Designing a Nanobody Against a Phage HPr Domain Protein

The starting design was a 125-residue nanobody, modeled with its long CDR3 loop lying along a strand of the target and across the neighboring helices. The target was an HPr domain-containing protein from an unclassified Caudoviricetes phage. All structures and binding effects described here were computed, and none was tested by experiment.

Target sequence: MTKYKIHFHTPEEVKAFVEFASQQNYDIDISLNHYTIDAKSIMGIFSLDLSKELIITFHCSDEEAKEFYENFQKLLDN

Starting design: DVQLVESGGGLVQPGGSLRLSCAASGRTSRIRAVGWFRQAPGKAREFVVAIRFVGGGDDAVSLEGRFTISRDNAKNTVYLQINSLRPEDTAVYYCASSRGPIIVDVEDEDFYAYWGQGTLVTVSS

The two are predicted to dock like this:
């Protein structure tokens, strides 16, 4: 289980994130304070205060979480 | 794609100062962090300083106060100012960039997708 922070700047970023997150076999959560939502749910993400830095939790190995970051970073390049 | 080119390296005397530049080109609009790393001969590459591009202003993290970082968005360039240079600062200095909404540990080089070729700084002993 690996945790990072996440801060969405645009709705397009949210859409790209949810699309890529939904392709993964492992669960991914996003939290603000004591509210936790499924990161694969675009409606869930938009229910949070996106002006804030959020906590993202990857229910996978540290290596898998780094691969997620690396691949998503390249996806945004295109 | 992003290309990074470092410049400003050279030979300096102890106690001097040097400003390194990291010019970014290509698809730069999604860059969210730029970091500087250095590698001395026979040593592992180590973190020096980074800047995060946050919505309300930039956030900088530094190995020590002698290293400061700034950016010029009009030129797509990030600067590393090194003050009070010491012989142990002799190294190849690399800039690197990361992108996207996930906020990573900027000290961890594994999170940077694009790297420059490096610029050599030599501090005379």
């Amino acid at each position: 289980m690996t945790k990072y922070k996440i801060h969405f700047h645009t709705p397009e970023e949210v859409k790209a994130f949810v699309e890529f997150a939904s392709q993964q076999n492992y669960d991914i959560d996003i939290s603000l304070n004591h509210y936790t939502i499924d990161a694969k749910s675009i409606m869930g993400i938009f229910s949070l205060d996106l002006s804030k830095e959020l906590i993202i939790t990857f229910h996978c190995s540290d290596e898998e979480a780094k691969e997620f970051y690396e691949n998503f970073q390249k996806l945004l390049d295109n | 794609d992003v290309q990074l080119v470092e410049s400003g390296g050279g030979l300096v005397q102890p106690g001097g100062s040097l400003r390194l530049s990291c010019a970014a080109s290509g698809r730069t609009s999604r860059i969210r962090a730029v970091g500087w790393f250095r590698q001395a001969p026979g040593k592992a590459r180590e973190f020096v300083v980074a800047i995060r591009f946050v919505g309300g202003g930039d956030d900088a993290v530094s190995l020590e106060g002698r290293f400061t970082i700034s950016r010029d968005n009009a030129k797509n360039t990030v600067y590393l100012q090194i003050n009070s240079l010491r012989p142990e600062d002799t190294a190849v200095y690399y800039c690197a960039s990361s992108r996207g909404p996930i906020i990573v540990d900027v000290e961890d080089e594994d999170f940077y997708a694009y790297w420059g070729q490096g610029t050599l700084v030599t501090v005379s002993s």

Nanobody residues are numbered sequentially, not by an antibody scheme. In CDR3, Pro101 and Ile103 formed backbone hydrogen bonds with target His7 and Lys5, while Ile102 lay among target Tyr4, Ile6, Phe68 and Tyr69. In CDR1, Arg32 formed a salt bridge with target Glu13. Each mutant was made from the running best, initially this design, and compared with it.

The first mutant changed Asp110 to Glu, Phe111 to Tyr and Tyr114 to Ser. Asp110 had formed a salt bridge with target Lys66, Phe111 had rested against target Tyr4, Lys66 and Tyr69, and Tyr114 had hydrogen-bonded to target Asp77. With these swaps, predicted affinity fell, and they were dropped. The mutant could not be placed reliably on the target, and no single swap could be blamed.

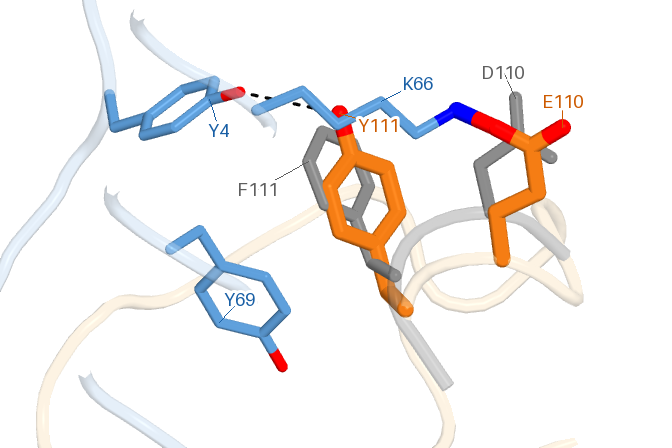
Phe111 to Tyr and Asp110 to Glu near target Tyr4, Lys66 and Tyr69, with old side chains gray, new ones orange and target residues blue. Only one of the repeated predictions is pictured each time, with dashes for its possible hydrogen bonds; the text follows the consensus of the predictions, so the two can differ.

Next came Arg30 to Phe in CDR1, where the arginine had leaned on target Leu76 and hydrogen-bonded to its backbone. The predicted consequence was strengthened binding, and this mutant became the running best. Phe30 gave up the hydrogen bond but lay against both Leu76 and Glu13 of the target. A ring probably covered the leucine and the glutamate's carbon chain better than a flexible, charged side chain had.

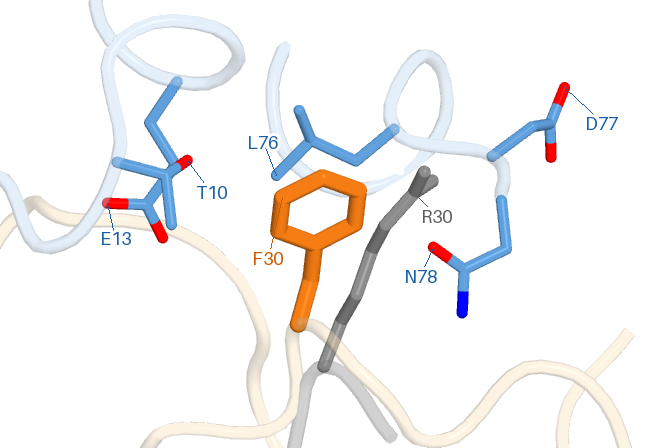
Arg30 to Phe beside target Glu13, Leu76 and Asp77.

Phe30 to Arg was then combined with Pro101 to Ser and Phe111 to Tyr. Phe30 had covered target Glu13 and Leu76, Pro101 had nestled among target Ile6, Phe8, Glu13 and Phe72, and Phe111 had met target Tyr69 and its neighbors. Following these swaps, the nanobody was expected to bind far more weakly, and the running best stood. No dependable pose emerged. Undoing the earlier gain and putting polar serine in a largely nonpolar site may both have contributed.

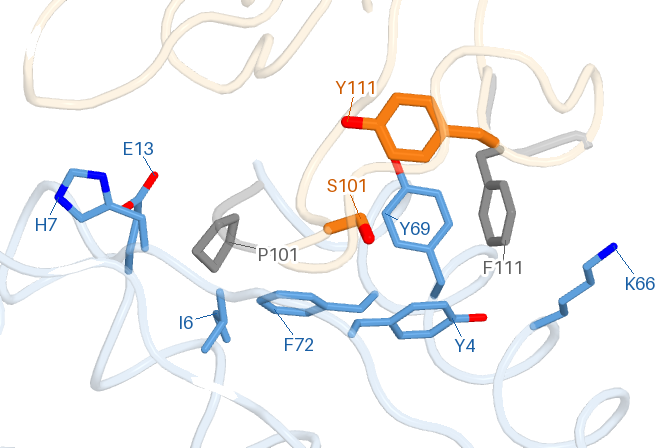
Pro101 to Ser and Phe111 to Tyr, overlaid on the earlier design's pose near target Ile6, Tyr69 and Phe72.

Another mutant changed Arg99 to His in CDR3. The arginine had contacted target Leu76 and bonded to its backbone, while its own backbone bonded to target Gln73. With histidine, predicted affinity increased, and the swap was kept. His99 rested on Gln73, and its backbone bonded to both Gln73 and target Tyr69, although the nanobody's Phe111 lost its bond to Tyr69. Phe30 also reached target Glu12. The compact ring may have fitted this helix face more easily.

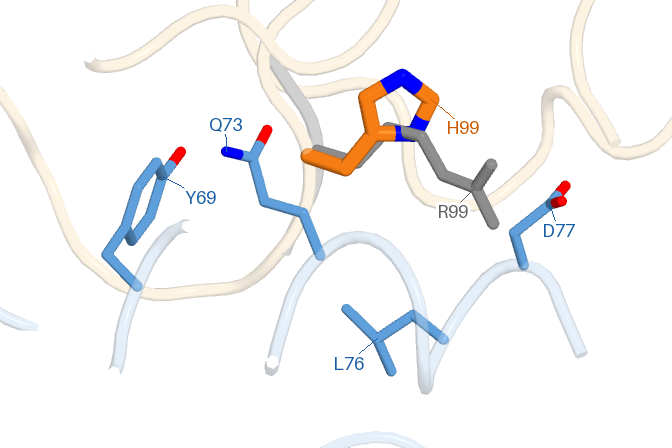
Arg99 to His near target Tyr69, Gln73 and Leu76.

The neighboring swap, Ser98 to Thr, replaced a residue that had hydrogen-bonded to target Tyr69. Strengthened binding was the computed consequence, and Thr98 was carried forward. It only grazed target Tyr69 and Gln73. The backbone bond to Tyr69 passed from His99 back to Phe111, and the nanobody's Asp108 lost its salt bridge with target Lys66. These contacts did not explain the gain, though a branched threonine may have steadied the loop.

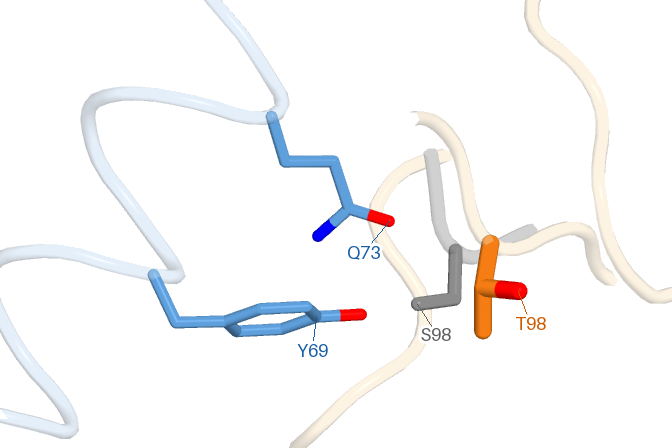
Ser98 to Thr beside target Tyr69 and Gln73.

Phe111 to Tyr was then tried alone. The phenylalanine had lain against target Tyr69, with backbone bonds to Tyr69 and Gln73. Following the swap, the nanobody was predicted to bind about as strongly as before, so Phe111 stayed. Tyr111 kept those interactions and added packing and a hydrogen bond with target Tyr4. The new bond perhaps only repaid the cost of taking the hydroxyl out of water.

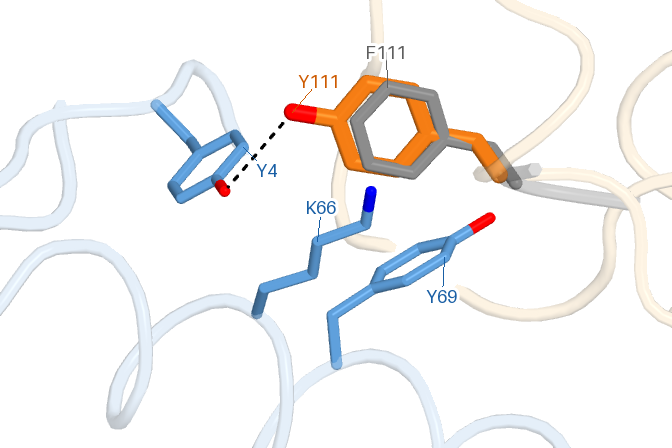
Phe111 to Tyr near target Tyr4, Lys66 and Tyr69.

Ala113 to Ser altered a small CDR3 residue that sat against target Gln73. With serine, modeled affinity decreased, and the swap was set aside. Ser113 scarcely reached Gln73, while the nanobody's Val104 lost contact with target Tyr4 and Phe111 lost its backbone bond to Gln73. A hydroxyl without a partner may have nudged the loop out of place.

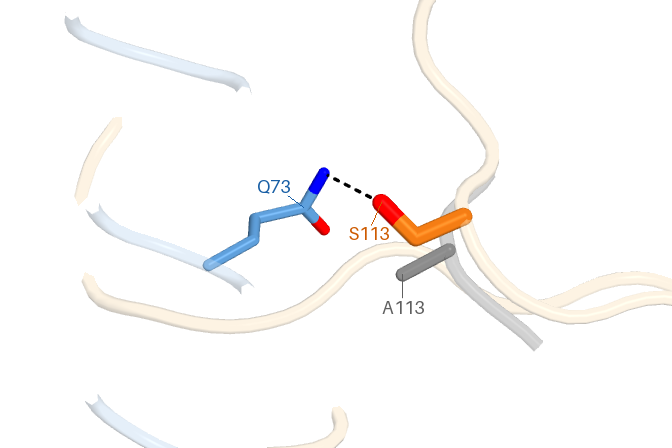
Ala113 to Ser beside target Gln73.

Pro101 to Gly removed the ring that fitted among target Ile6, Phe8, Glu13 and Phe72, at a position whose backbone paired with target His7. The expected consequence was greatly weakened binding, and proline was retained. The mutant's position on the target was uncertain. Glycine probably left the nonpolar site empty and loosened a backbone that proline had held ready for pairing.

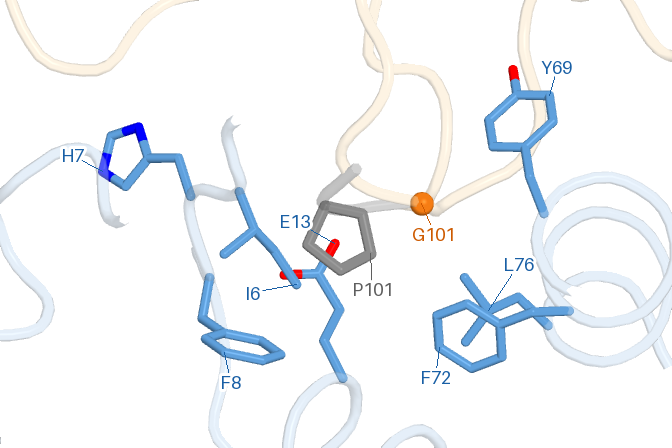
Pro101 to Gly, overlaid on the earlier design's pose near target Ile6, His7, Phe8 and Phe72.

The next mutant combined Thr98 to Ser, His99 to Arg and Phe111 to Tyr. Thr98 had brushed target Tyr69 and Gln73, His99 had rested on Gln73, and Phe111 on Tyr69. Following these swaps, the nanobody was predicted to bind more weakly, and none was kept. Ser98 bonded to target Tyr69, Arg99 formed a salt bridge with target Asp77, and Tyr111 bonded to target Tyr4. These attractive-looking polar contacts apparently could not offset reversing two earlier gains.

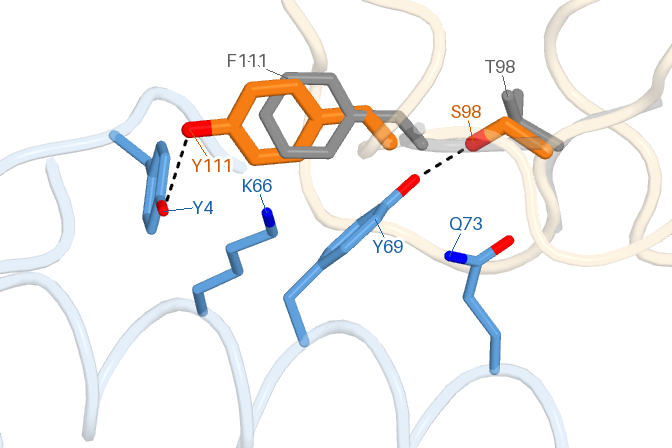
Phe111 to Tyr and Thr98 to Ser near target Tyr4, Tyr69 and Gln73.

Thr98 to Asp placed a charge where threonine had made only light contact with target Tyr69 and Gln73. With aspartate, predicted affinity dropped sharply, so Thr98 remained. Asp98 hydrogen-bonded to Tyr69, as serine had, yet both fared worse than threonine. Partly burying a carboxylate probably cost much more than that bond returned.

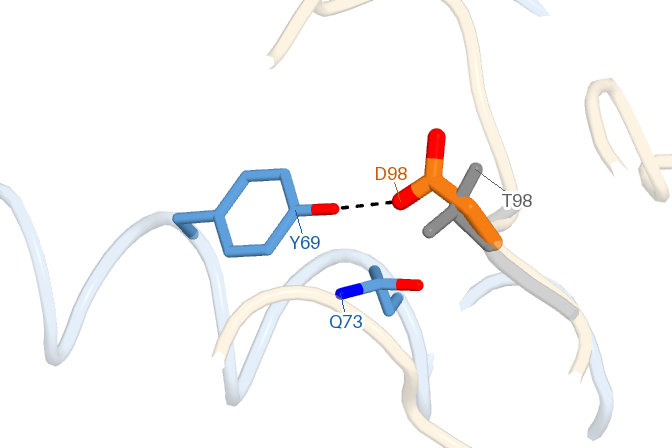
Thr98 to Asp beside target Tyr69 and Gln73.

Thr98 to Gly was then joined by Ile102 to Val and Val104 to Glu. Thr98 had skimmed target Tyr69 and Gln73, Ile102 had filled the space among target Tyr4, Ile6, Phe68 and Tyr69, and Val104 had touched both tyrosines. The computed consequence was much weaker binding, and the mutant was discarded. It yielded no trustworthy pose. A looser loop, a smaller anchor and a charge against aromatic rings were all plausible causes.

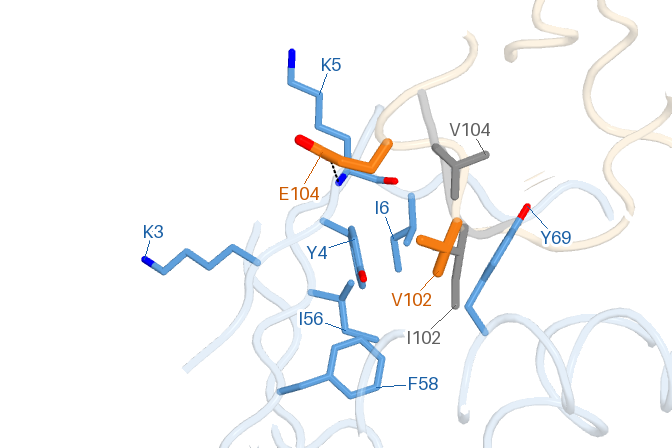
Ile102 to Val and Val104 to Glu near target Tyr4, Ile6, Phe58 and Tyr69.

Ser97 to Tyr enlarged a residue at the base of CDR3 that had just reached target Gln73. Following the swap, binding was expected to be weaker, and Ser97 stayed. Tyr97 hydrogen-bonded to target Asp77 and His99 gained contact with target Leu76, but the nanobody's Arg27 and Val104 lost their packing on Asp77 and Tyr4, respectively. Accommodating the ring may have shifted the surrounding loops.

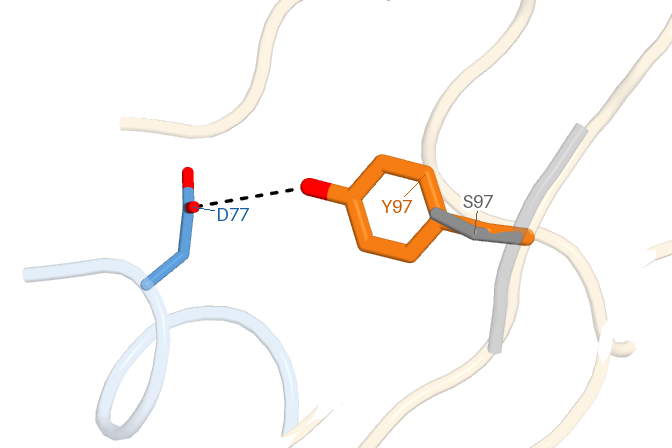
Ser97 to Tyr beside target Asp77.

Another mutant combined Phe111 to Tyr, Ala113 to Ser and Tyr114 to Thr. The old residues had rested on target Tyr69, Gln73 and Asp77, respectively, with Tyr114 also hydrogen-bonding to Asp77. With these swaps, predicted affinity increased, and all three entered the running best. Tyr111 lay against target Tyr4 and Tyr69, while Ser113 and Thr114 both bonded to Asp77. The nanobody's Val2, Arg27 and Phe53 gained backbone-mediated bonds to target Asp77, Leu75 and His9, respectively, although Asp110 lost its salt bridge with target Lys66. Alone, Tyr111 had been neutral and Ser113 unfavorable. The smaller Thr114 may have let the nanobody settle differently, but it was never tried by itself.

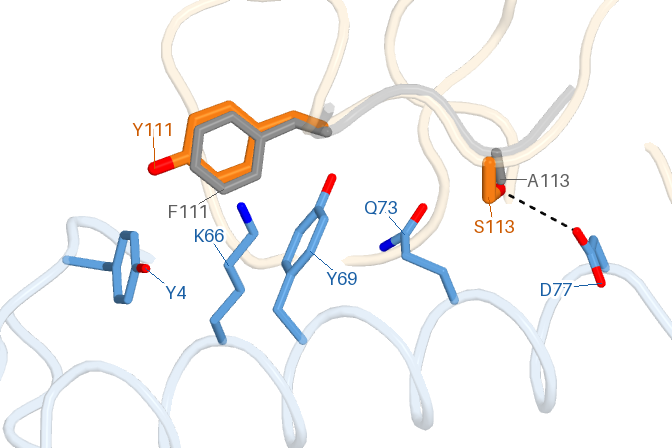
Phe111 to Tyr and Ala113 to Ser near target Tyr4, Tyr69, Gln73 and Asp77.

In CDR2, Gly55 to Ile added a side chain where glycine had lightly met target His7 and His9. Greatly weakened binding was the predicted consequence, and glycine was kept. The complex could not be modeled with confidence. Isoleucine may have crowded the target or prevented a turn that needed glycine's flexibility.

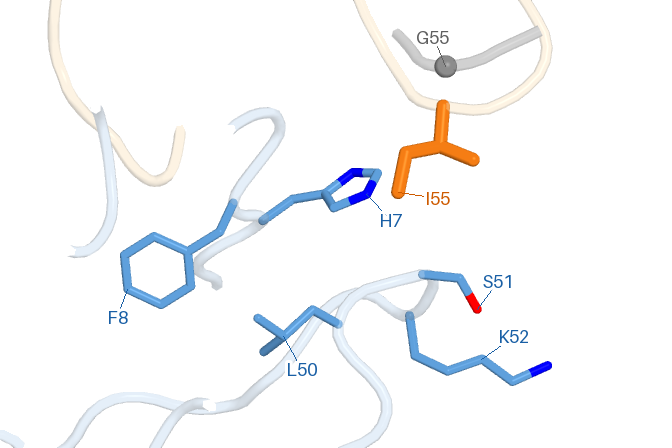
Gly55 to Ile, overlaid on the earlier design's pose near target His7, Phe8 and Ser51.

Tyr111 to Arg replaced the ring lying against target Tyr4 and Tyr69. Following the swap, the nanobody was computed to bind about as well as before, and Tyr111 stayed. Arg111 lost Tyr4 but preserved the packing and backbone bond with Tyr69. Phenylalanine, tyrosine and arginine all shared those features, suggesting that they mattered more than reaching Tyr4.

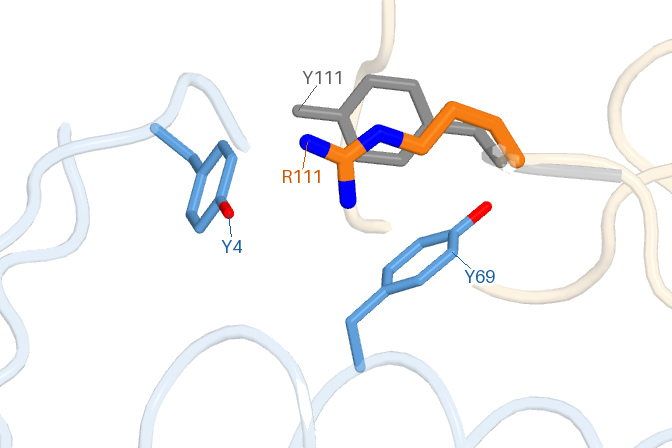
Tyr111 to Arg beside target Tyr4 and Tyr69.

Gly100 to Tyr, Ile102 to Phe and Tyr111 to Ser were then made together. Gly100 had grazed target Glu13 and Leu76, Ile102 had occupied the pocket lined by target Tyr4, Ile6, Phe68 and Tyr69, and Tyr111 had covered both tyrosines. With these swaps, expected affinity fell steeply, and they were dropped. No reliable pose was found. Two added rings may have crowded the center while serine left Tyr69 uncovered, but the effects could not be separated.

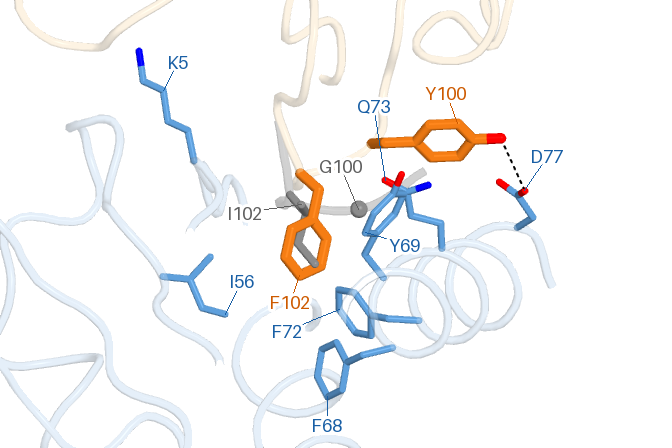
Ile102 to Phe and Gly100 to Tyr near target Phe68, Tyr69, Phe72 and Gln73.

Ile102 to Phe was also made alone, replacing the branched side chain among target Tyr4, Ile6, Phe68 and Tyr69. The predicted consequence was weakened binding, so isoleucine remained. Phe102 kept those neighbors and reached target Phe58, and Thr98 and His99 gained hydrogen bonds. However, the nanobody's Phe53 lost its bond to target His9, and Tyr111 lost contact with target Tyr4. The larger ring probably fitted only by displacing other parts of the interface.

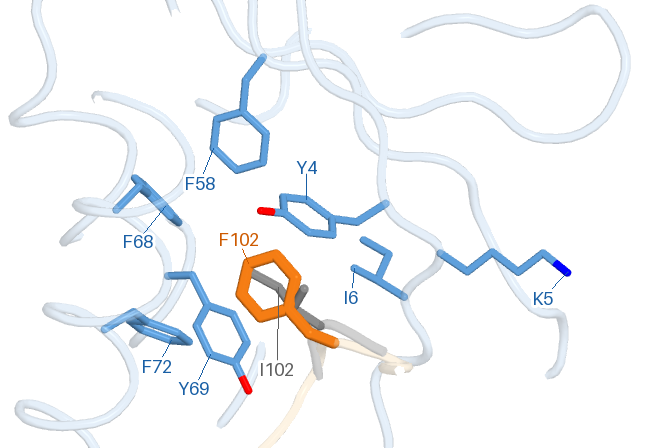
Ile102 to Phe among target Tyr4, Ile6, Phe58, Phe68 and Tyr69.

The best design overall carried Arg30 to Phe, Ser98 to Thr, Arg99 to His, Phe111 to Tyr, Ala113 to Ser and Tyr114 to Thr. It was predicted to bind far better than the starting design, and its interface was modeled with confidence.

Final design: DVQLVESGGGLVQPGGSLRLSCAASGRTSFIRAVGWFRQAPGKAREFVVAIRFVGGGDDAVSLEGRFTISRDNAKNTVYLQINSLRPEDTAVYYCASTHGPIIVDVEDEDYYSTWGQGTLVTVSS

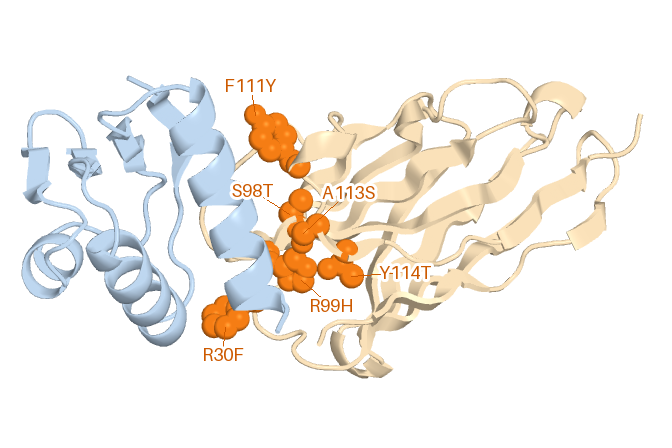
The whole final complex, with the target pale blue, the nanobody pale orange and the side chains that differ from the start shown as orange spheres.

For this target, the predictions favored a CDR3 whose backbone paired with target Lys5 and His7, with rigid Pro101 against target Ile6, Phe8 and Phe72 and branched, nonpolar Ile102 in the adjacent aromatic pocket. Around that core, they favored an aromatic residue at nanobody position 30 over target Glu13 and Leu76, threonine at 98, histidine at 99, and a side chain at 111 large enough to lie on target Tyr69. Small hydroxyl residues at 113 and 114 suited target Asp77 when introduced together with Tyr111. The predictions disfavored glycine at 101, a negative charge at 98, and added bulk at 55, 97 or 102. An extra hydrogen bond or salt bridge was not enough to improve predicted binding, and appeared to count for less than the overall fit of the loops.